Swaps in an antibody Fv against a Bacteroidales nuclease domain protein

The target was the Phage-Barnase-EndoU-ColicinE5/D-RelE like nuclease 3 domain-containing protein from Bacteroidales.

Target sequence: MRFTVTNGIKMDVEVTKSDLKTIASKNTQDNRFNAFKNKLAQDIRGFIEKAKYEGWREVIPGKHPETAYFAYFSRELGEKAYLCIRKIKNTGLFKPYAIIDQKTFDAEITNLRK

Starting Fv, numbered sequentially along each chain: VH: QVQLVQSGAEVKKPGSSVKVSCKASGYNFAKHFINWVRQAPGQGLEYLGIILALFGMYNYNEKFKGRVTITADKSTSTAYMELSSLRSEDTAVYYCARIVNFDFNEEKDEAVWGQGTMVTVSS VL: DVVMTQSPLSLPVTLGQPASISCRSSQSAVTSYGRIRLYWFQQRPGQSPRRLIYQGSNRDSGVPDRFSGSGSGTDFTLKISRVEAEDVGVYYCMQANNFPITFGQGTKLEIK

Backbone model:
């Protein structure tokens, strides 16, 4: 199933049951947020279609060998949540990878800057 | 060195279309946003839209809904802006520009503007 | 759309004196993670615009240190500590925190 992200940026994103399982397995250290993100994953289309594009990054060397790039989109839903979308090397498809909190997002971006 | 070179000036009739090209050199074209901006004679800057070829990401200013199309050809490192249903108020200099960096790779980004393309719409 | 309001719109300045240009955004130009998406451009007569300042306060390469940007949230300022003849032109602020990207009206700097 494919979606078009419309808030600020347009792209096609493929979402499968496997992608939703991947999101569910990517927990932060905040268990309350993990419950919240799993609820958001039940309506991933609603999240994607109203998300704000924040930016993209390259893969950290030696990590995520299947992934070419990551792109980040955000929503404010009582608290800030970031959807991480990845481009798969072999297929070129964009697939959702994780929904993360502000602390996790900041840490990921800080690691790129070092 | 980073450079954006645009196609030449055009004179158009109302109701027709114009397609302006913007050829990039000196950098990895697909990884950097290209913005389109116009400036009517004696007036300020007006934003048209944006594209990033790497992800096929784009958007247009709703002011131009249905009339503007922005595309990119990675094989020639060229961005295009097409404006349809031209009116006299579309007479302007049209610029392509690499001026914003929405990536988290956090390298200092070099800004560059194309030389501009005058589009004159007259009956 | 985010409205960018510049003041003044016309700025006659004596050579060697300071100049200051205000830019106010109708919505915050700062992301939720603290990135300032506010930019300043200079357009000399007959030329394409040139970026002077990116992300609120960082000077582009080749921009003289007499130019400085400051501010956060909705209020931003471009200062020229000592105006030179080559500084004549129109100055624009631009926000890129919300789509569409929008520009201020421009401030015309002239030597009096």

All structures and binding outcomes here were computed by a model, and none was measured in an experiment.

Step 1 combined heavy-chain K31W with light-chain Y33L and ranked far lower than the starting design, which remained the baseline. Heavy-chain K31 had formed a salt bridge with target E58, and light-chain Y33 had rested against target E54 and F105. The model could not place the variant reliably, so its contacts offered no explanation.

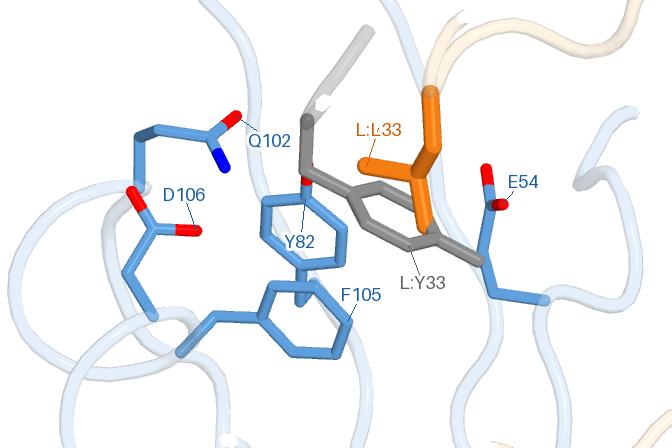
Light-chain Y33L is shown near target E54, Y82 and F105, with the old side chain gray, the new one orange and target residues blue. Dashes in these pictures mark polar contacts in a single prediction; a bond that most other predictions lack is treated as absent in the text.

Step 2, light-chain Y33Q, gave stronger predicted binding and became the baseline. The tyrosine had hydrogen-bonded to the backbone of target E54. Glutamine bonded to target Y82 instead and still lay against target F105, suggesting that a flexible polar side chain suited this partly polar patch.

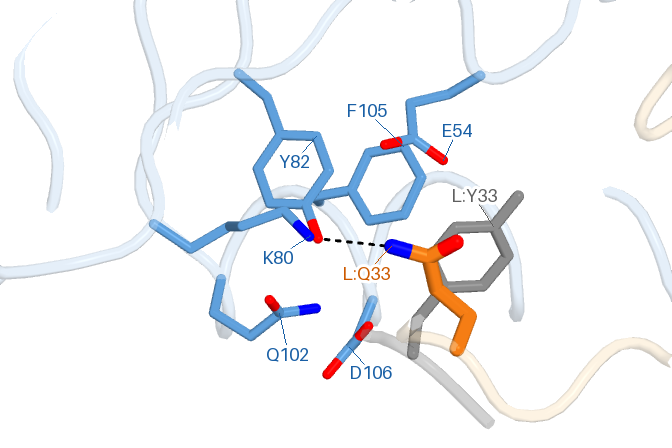
Light-chain Y33Q is shown with target E54, K80, Y82 and F105.

Step 3, heavy-chain N105G, scored far below the baseline. In CDR-H3, the asparagine had lain against target R57 and E58 and hydrogen-bonded to the E58 backbone, whereas glycine only grazed target L112. Removing the side chain probably cost the loop an anchor.

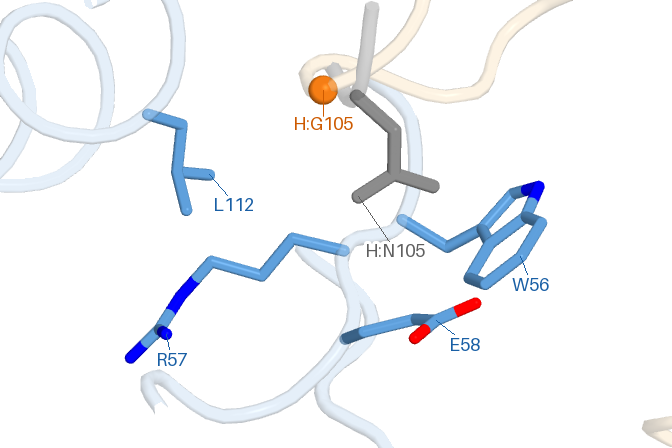
Heavy-chain N105G is shown beside target R57, E58 and L112.

In step 4, heavy-chain F104L made the design less likely to bind, by the model. The CDR-H3 phenylalanine had spanned target strand residues E54, G55 and Y72 and helix residues F105 and I109. Leucine kept the backbone hydrogen bond with target W56 but no longer reached E54 or F105, which may have mattered in this baseline.

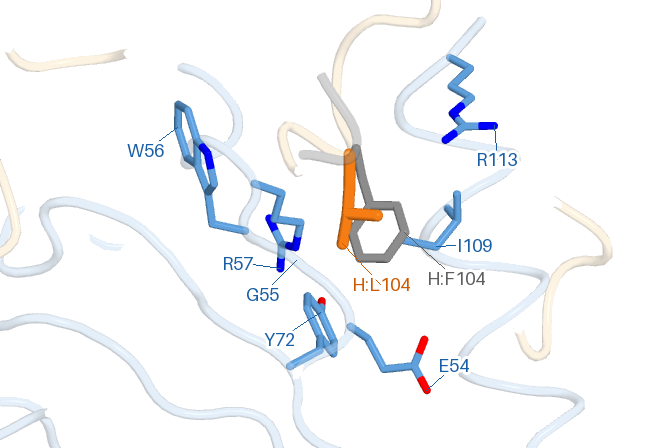
Heavy-chain F104L is shown among target E54, W56, Y72 and I109.

Step 5 paired heavy-chain L54H with light-chain F99I, and predicted binding was much weaker. The CDR-H2 leucine had sat against target W56 and Y69, with its backbone bonded to K87, while histidine found no lasting contact. Light-chain I99 touched target G8 as the phenylalanine had. The contacts pointed toward the heavy-chain swap, though neither was tested alone.

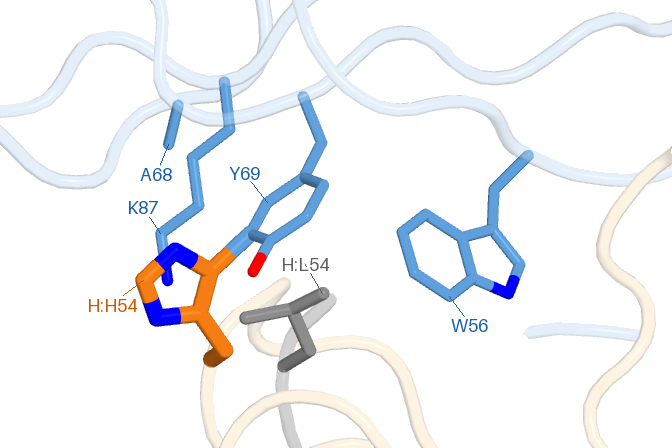
Heavy-chain L54H is shown with target W56, Y69 and K87.

Step 6, heavy-chain L54A with light-chain N97W, ranked far lower than the baseline. Alanine, like histidine, lost the leucine's hold on target W56 and Y69. The tryptophan lay against target K52 and E54, replacing a backbone hydrogen bond to K52. Losing the leucine's hydrophobic packing was again a plausible cause.

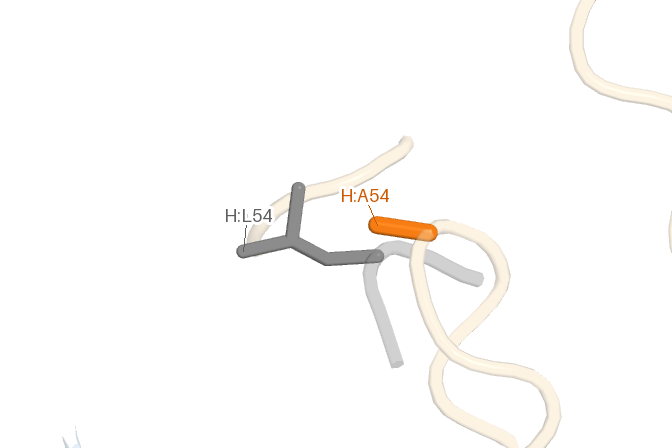
Heavy-chain L54A is shown with the old binder laid onto the new pose and no target residue close enough to draw.

Step 7 made heavy-chain N105Y and light-chain Q33R, and the pair scored below the baseline. The tyrosine met target L112 instead of R57 and E58, and neighboring heavy-chain F104 lost its backbone bond with target W56. The arginine exchanged contacts with target Y82 and F105 for a salt bridge to D106, which apparently did not offset the losses.

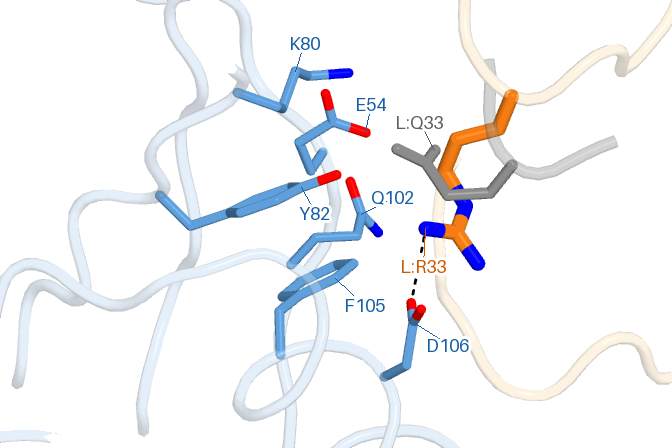
Light-chain Q33R is shown near target Y82, F105 and D106.

With heavy-chain Y58D/N105W in step 8, the design was far less likely to bind, by the model. The tyrosine had paired backbone to backbone with target K10, and the asparagine had held target E58. No trustworthy arrangement of the complex emerged, so the drop could not be traced to either swap.

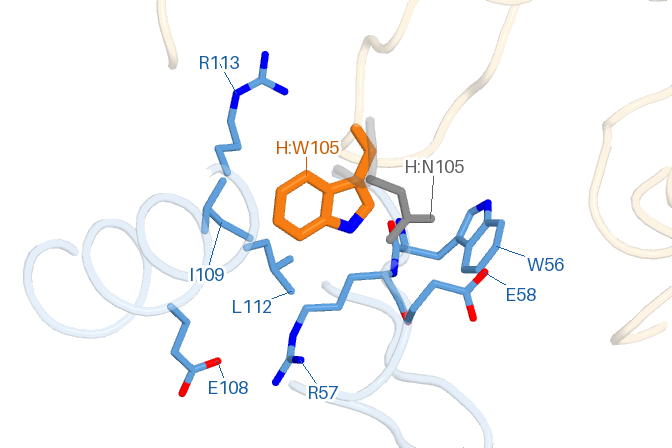
Heavy-chain N105W is shown laid onto the earlier design's pose, near target R57, E58, I109 and L112.

Step 9, heavy-chain M57L/F104L, scored far below the baseline. The methionine had reached target I9, M11, Y53 and F73; its replacement kept only I9 of these and turned to W56 and Y69. Heavy-chain L104 again missed target E54 and F105. The drop exceeded that of F104L alone, suggesting that a branched leucine could not stand in for the long, flexible methionine.

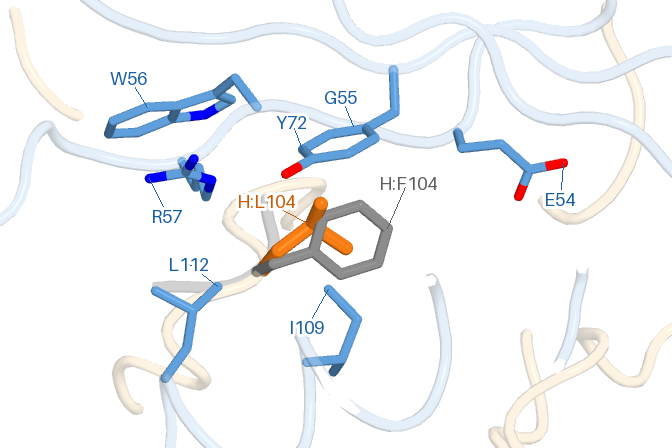
Heavy-chain F104L is shown with target G55, W56, Y72 and I109.

Step 10 joined heavy-chain D103N to light-chain T31R, and the design ranked higher, so both swaps entered the baseline. The CDR-L1 threonine had made no persistent contact. Arginine formed a salt bridge with target E54 and a hydrogen bond to the Y53 backbone, despite the like charge of target K52 nearby. Heavy-chain N103 stayed against target W56, and heavy-chain E107 gained a salt bridge with target R113. Better charge pairing was a reasonable explanation, but the share of each swap was unknown.

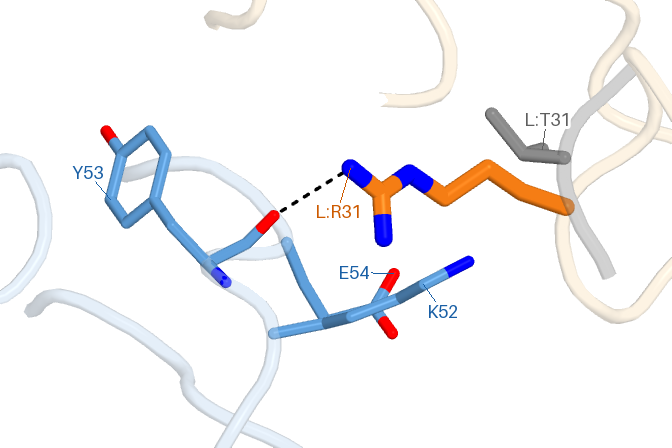
Light-chain T31R is shown beside target K52, Y53 and E54.

Step 11, heavy-chain E107R, scored about level with the baseline and was not kept. The salt bridge with target R113 gave way to a hydrogen bond to that residue's backbone. Since reversing the charge changed so little, the bridge seemed replaceable.

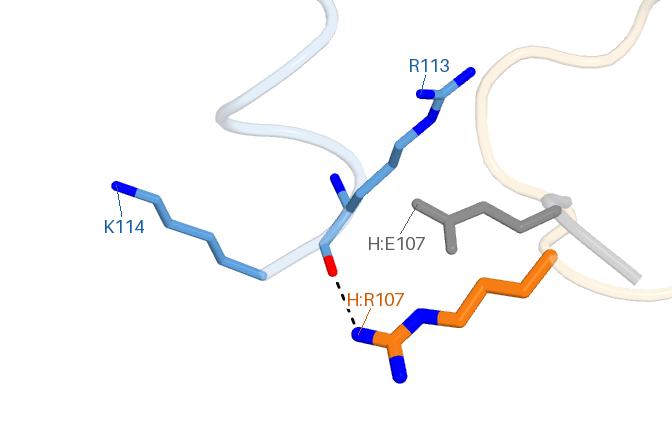
Heavy-chain E107R is shown with target R113 and K114.

In step 12, heavy-chain N103Q/F104L weakened predicted binding. Glutamine stayed against target W56 and added a hydrogen bond to E58, while leucine lost the ring's contact with target E54. Heavy-chain N105 also lost its bond to the target E58 backbone, so the longer amide may have disturbed a more useful interaction.

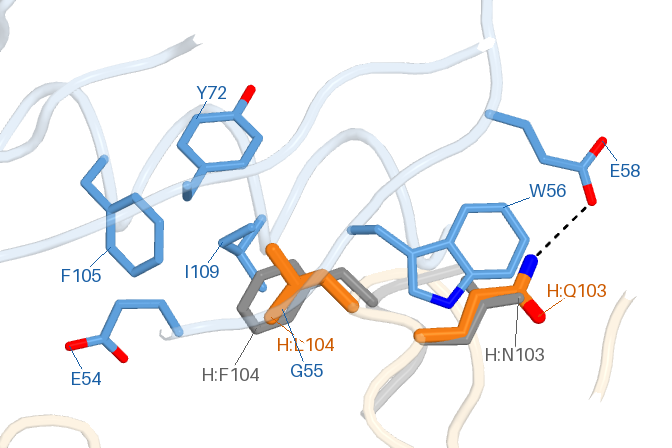
Heavy-chain N103Q/F104L is shown among target E54, W56, E58 and Y72.

Step 13 applied heavy-chain F104L alone and ranked about even with the baseline, which kept its phenylalanine. Leucine again missed target E54 but, unlike in step 4, still reached target F105. With light-chain R31 now available to engage target E54, the ring may have mattered less. The comparison also implicated heavy-chain N103Q in the step 12 drop, at least alongside this leucine.

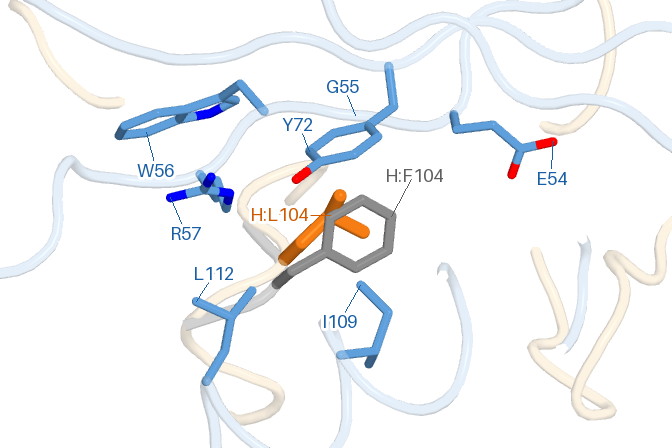
Heavy-chain F104L is shown near target E54, W56, Y72 and I109.

Step 14, heavy-chain N105Y, made predicted binding much weaker. Tyrosine again settled against target L112, giving up R57 and the E58 backbone bond, and heavy-chain F102 lost its backbone pairing with target W56. Both glycine and a large ring had now fared badly as single swaps, suggesting that the site needed asparagine's short, hydrogen-bonding side chain.

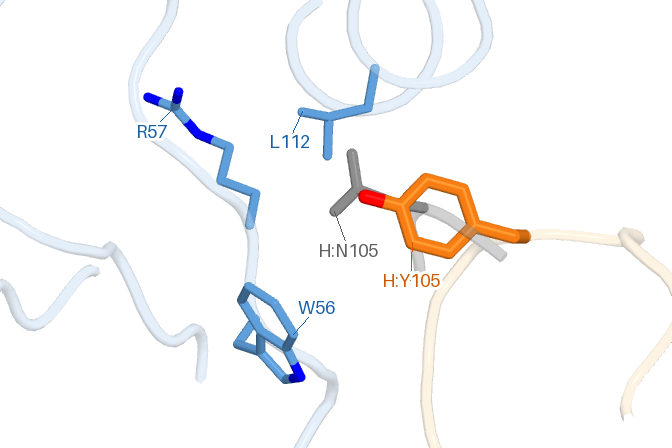
Heavy-chain N105Y is shown near target W56, R57 and L112, with the old binder laid onto the new pose.

Step 15, heavy-chain N59D/F104A, ranked far lower than the baseline. Where the asparagine had only brushed target G8, aspartate lay against it and formed a salt bridge with K10. Alanine kept contact with target F105 but lost G55, W56, Y72 and I109, and its backbone paired with target E54 instead of W56 as the binder shifted. A methyl group was probably too small for the site, though the second swap left the cause uncertain.

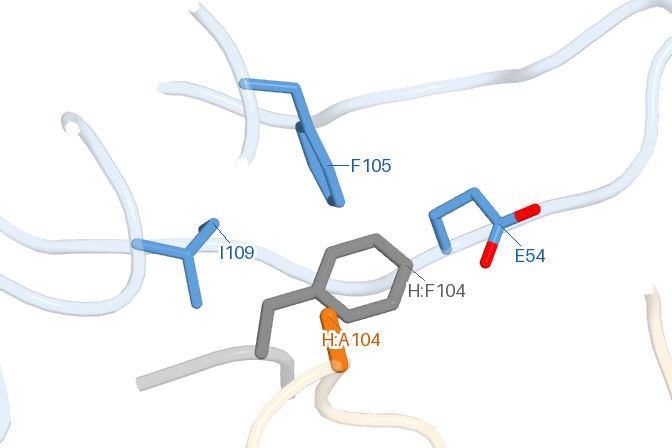
Heavy-chain F104A is shown near target E54, F105 and I109, with the old binder laid onto the new pose.

With heavy-chain F55G/E106V in step 16, the design was more likely to bind, by the model, and became the baseline. The phenylalanine had rested on target W56 and Y69, whereas glycine bonded to Y69 through its backbone. Heavy-chain L52 gained contact with target Y69 and heavy-chain M57 with target M11, perhaps because removing the ring let CDR-H2 settle closer. The glutamate had had no stable partner, while the valine's backbone bonded to target R113. Either swap, or both, could have produced the gain.

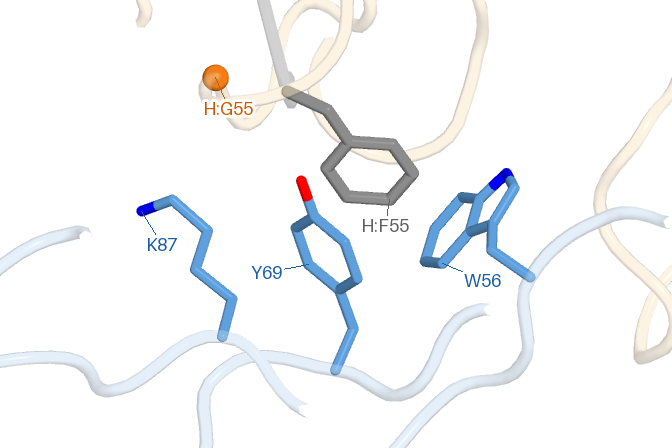
Heavy-chain F55G is shown with target W56, Y69 and K87.

The best design overall came from step 16 and carried heavy-chain F55G/D103N/E106V and light-chain T31R/Y33Q. It ranked far higher than the start, and its interface was predicted with confidence.

Final Fv: VH: QVQLVQSGAEVKKPGSSVKVSCKASGYNFAKHFINWVRQAPGQGLEYLGIILALGGMYNYNEKFKGRVTITADKSTSTAYMELSSLRSEDTAVYYCARIVNFNFNVEKDEAVWGQGTMVTVSS VL: DVVMTQSPLSLPVTLGQPASISCRSSQSAVRSQGRIRLYWFQQRPGQSPRRLIYQGSNRDSGVPDRFSGSGSGTDFTLKISRVEAEDVGVYYCMQANNFPITFGQGTKLEIK

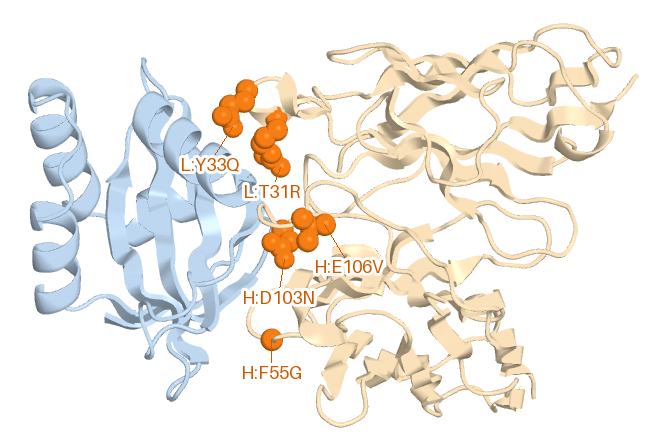
The whole final complex is shown with the target pale blue, the binder pale orange and the side chains that differ from the start as orange spheres.

The predictions favored a binder that laid CDR-H3 along the target stretch from Y53 to E58, with heavy-chain F102 and F104 bonded backbone to backbone with target W56. Heavy-chain position 104 called for a large hydrophobic side chain against target Y72, F105 and I109, and leucine matched phenylalanine in only one background. At heavy-chain 105, asparagine bonded to the target E58 backbone was preferred over every alternative tried. The best design also had a short, neutral amide at heavy-chain 103.

Around this core, the model favored hydrophobic heavy-chain L54 and M57 over the target surface formed by M11, Y53, W56 and Y69, with the backbone of heavy-chain Y58 paired to target K10. It preferred glutamine at light-chain 33, beside target F105 and D106. Arginine at light-chain 31, facing target E54, was favored only as part of a paired swap, as were glycine at heavy-chain 55 and valine at 106. Heavy-chain 107 tolerated either charge.

The predictions argued against glycine or aromatic rings at heavy-chain 105, and against combinations that replaced heavy-chain L54 or M57 or cut F104 down to alanine. Designs that gained a salt bridge while losing the CDR-H3 bonds to the target backbone still ranked lower.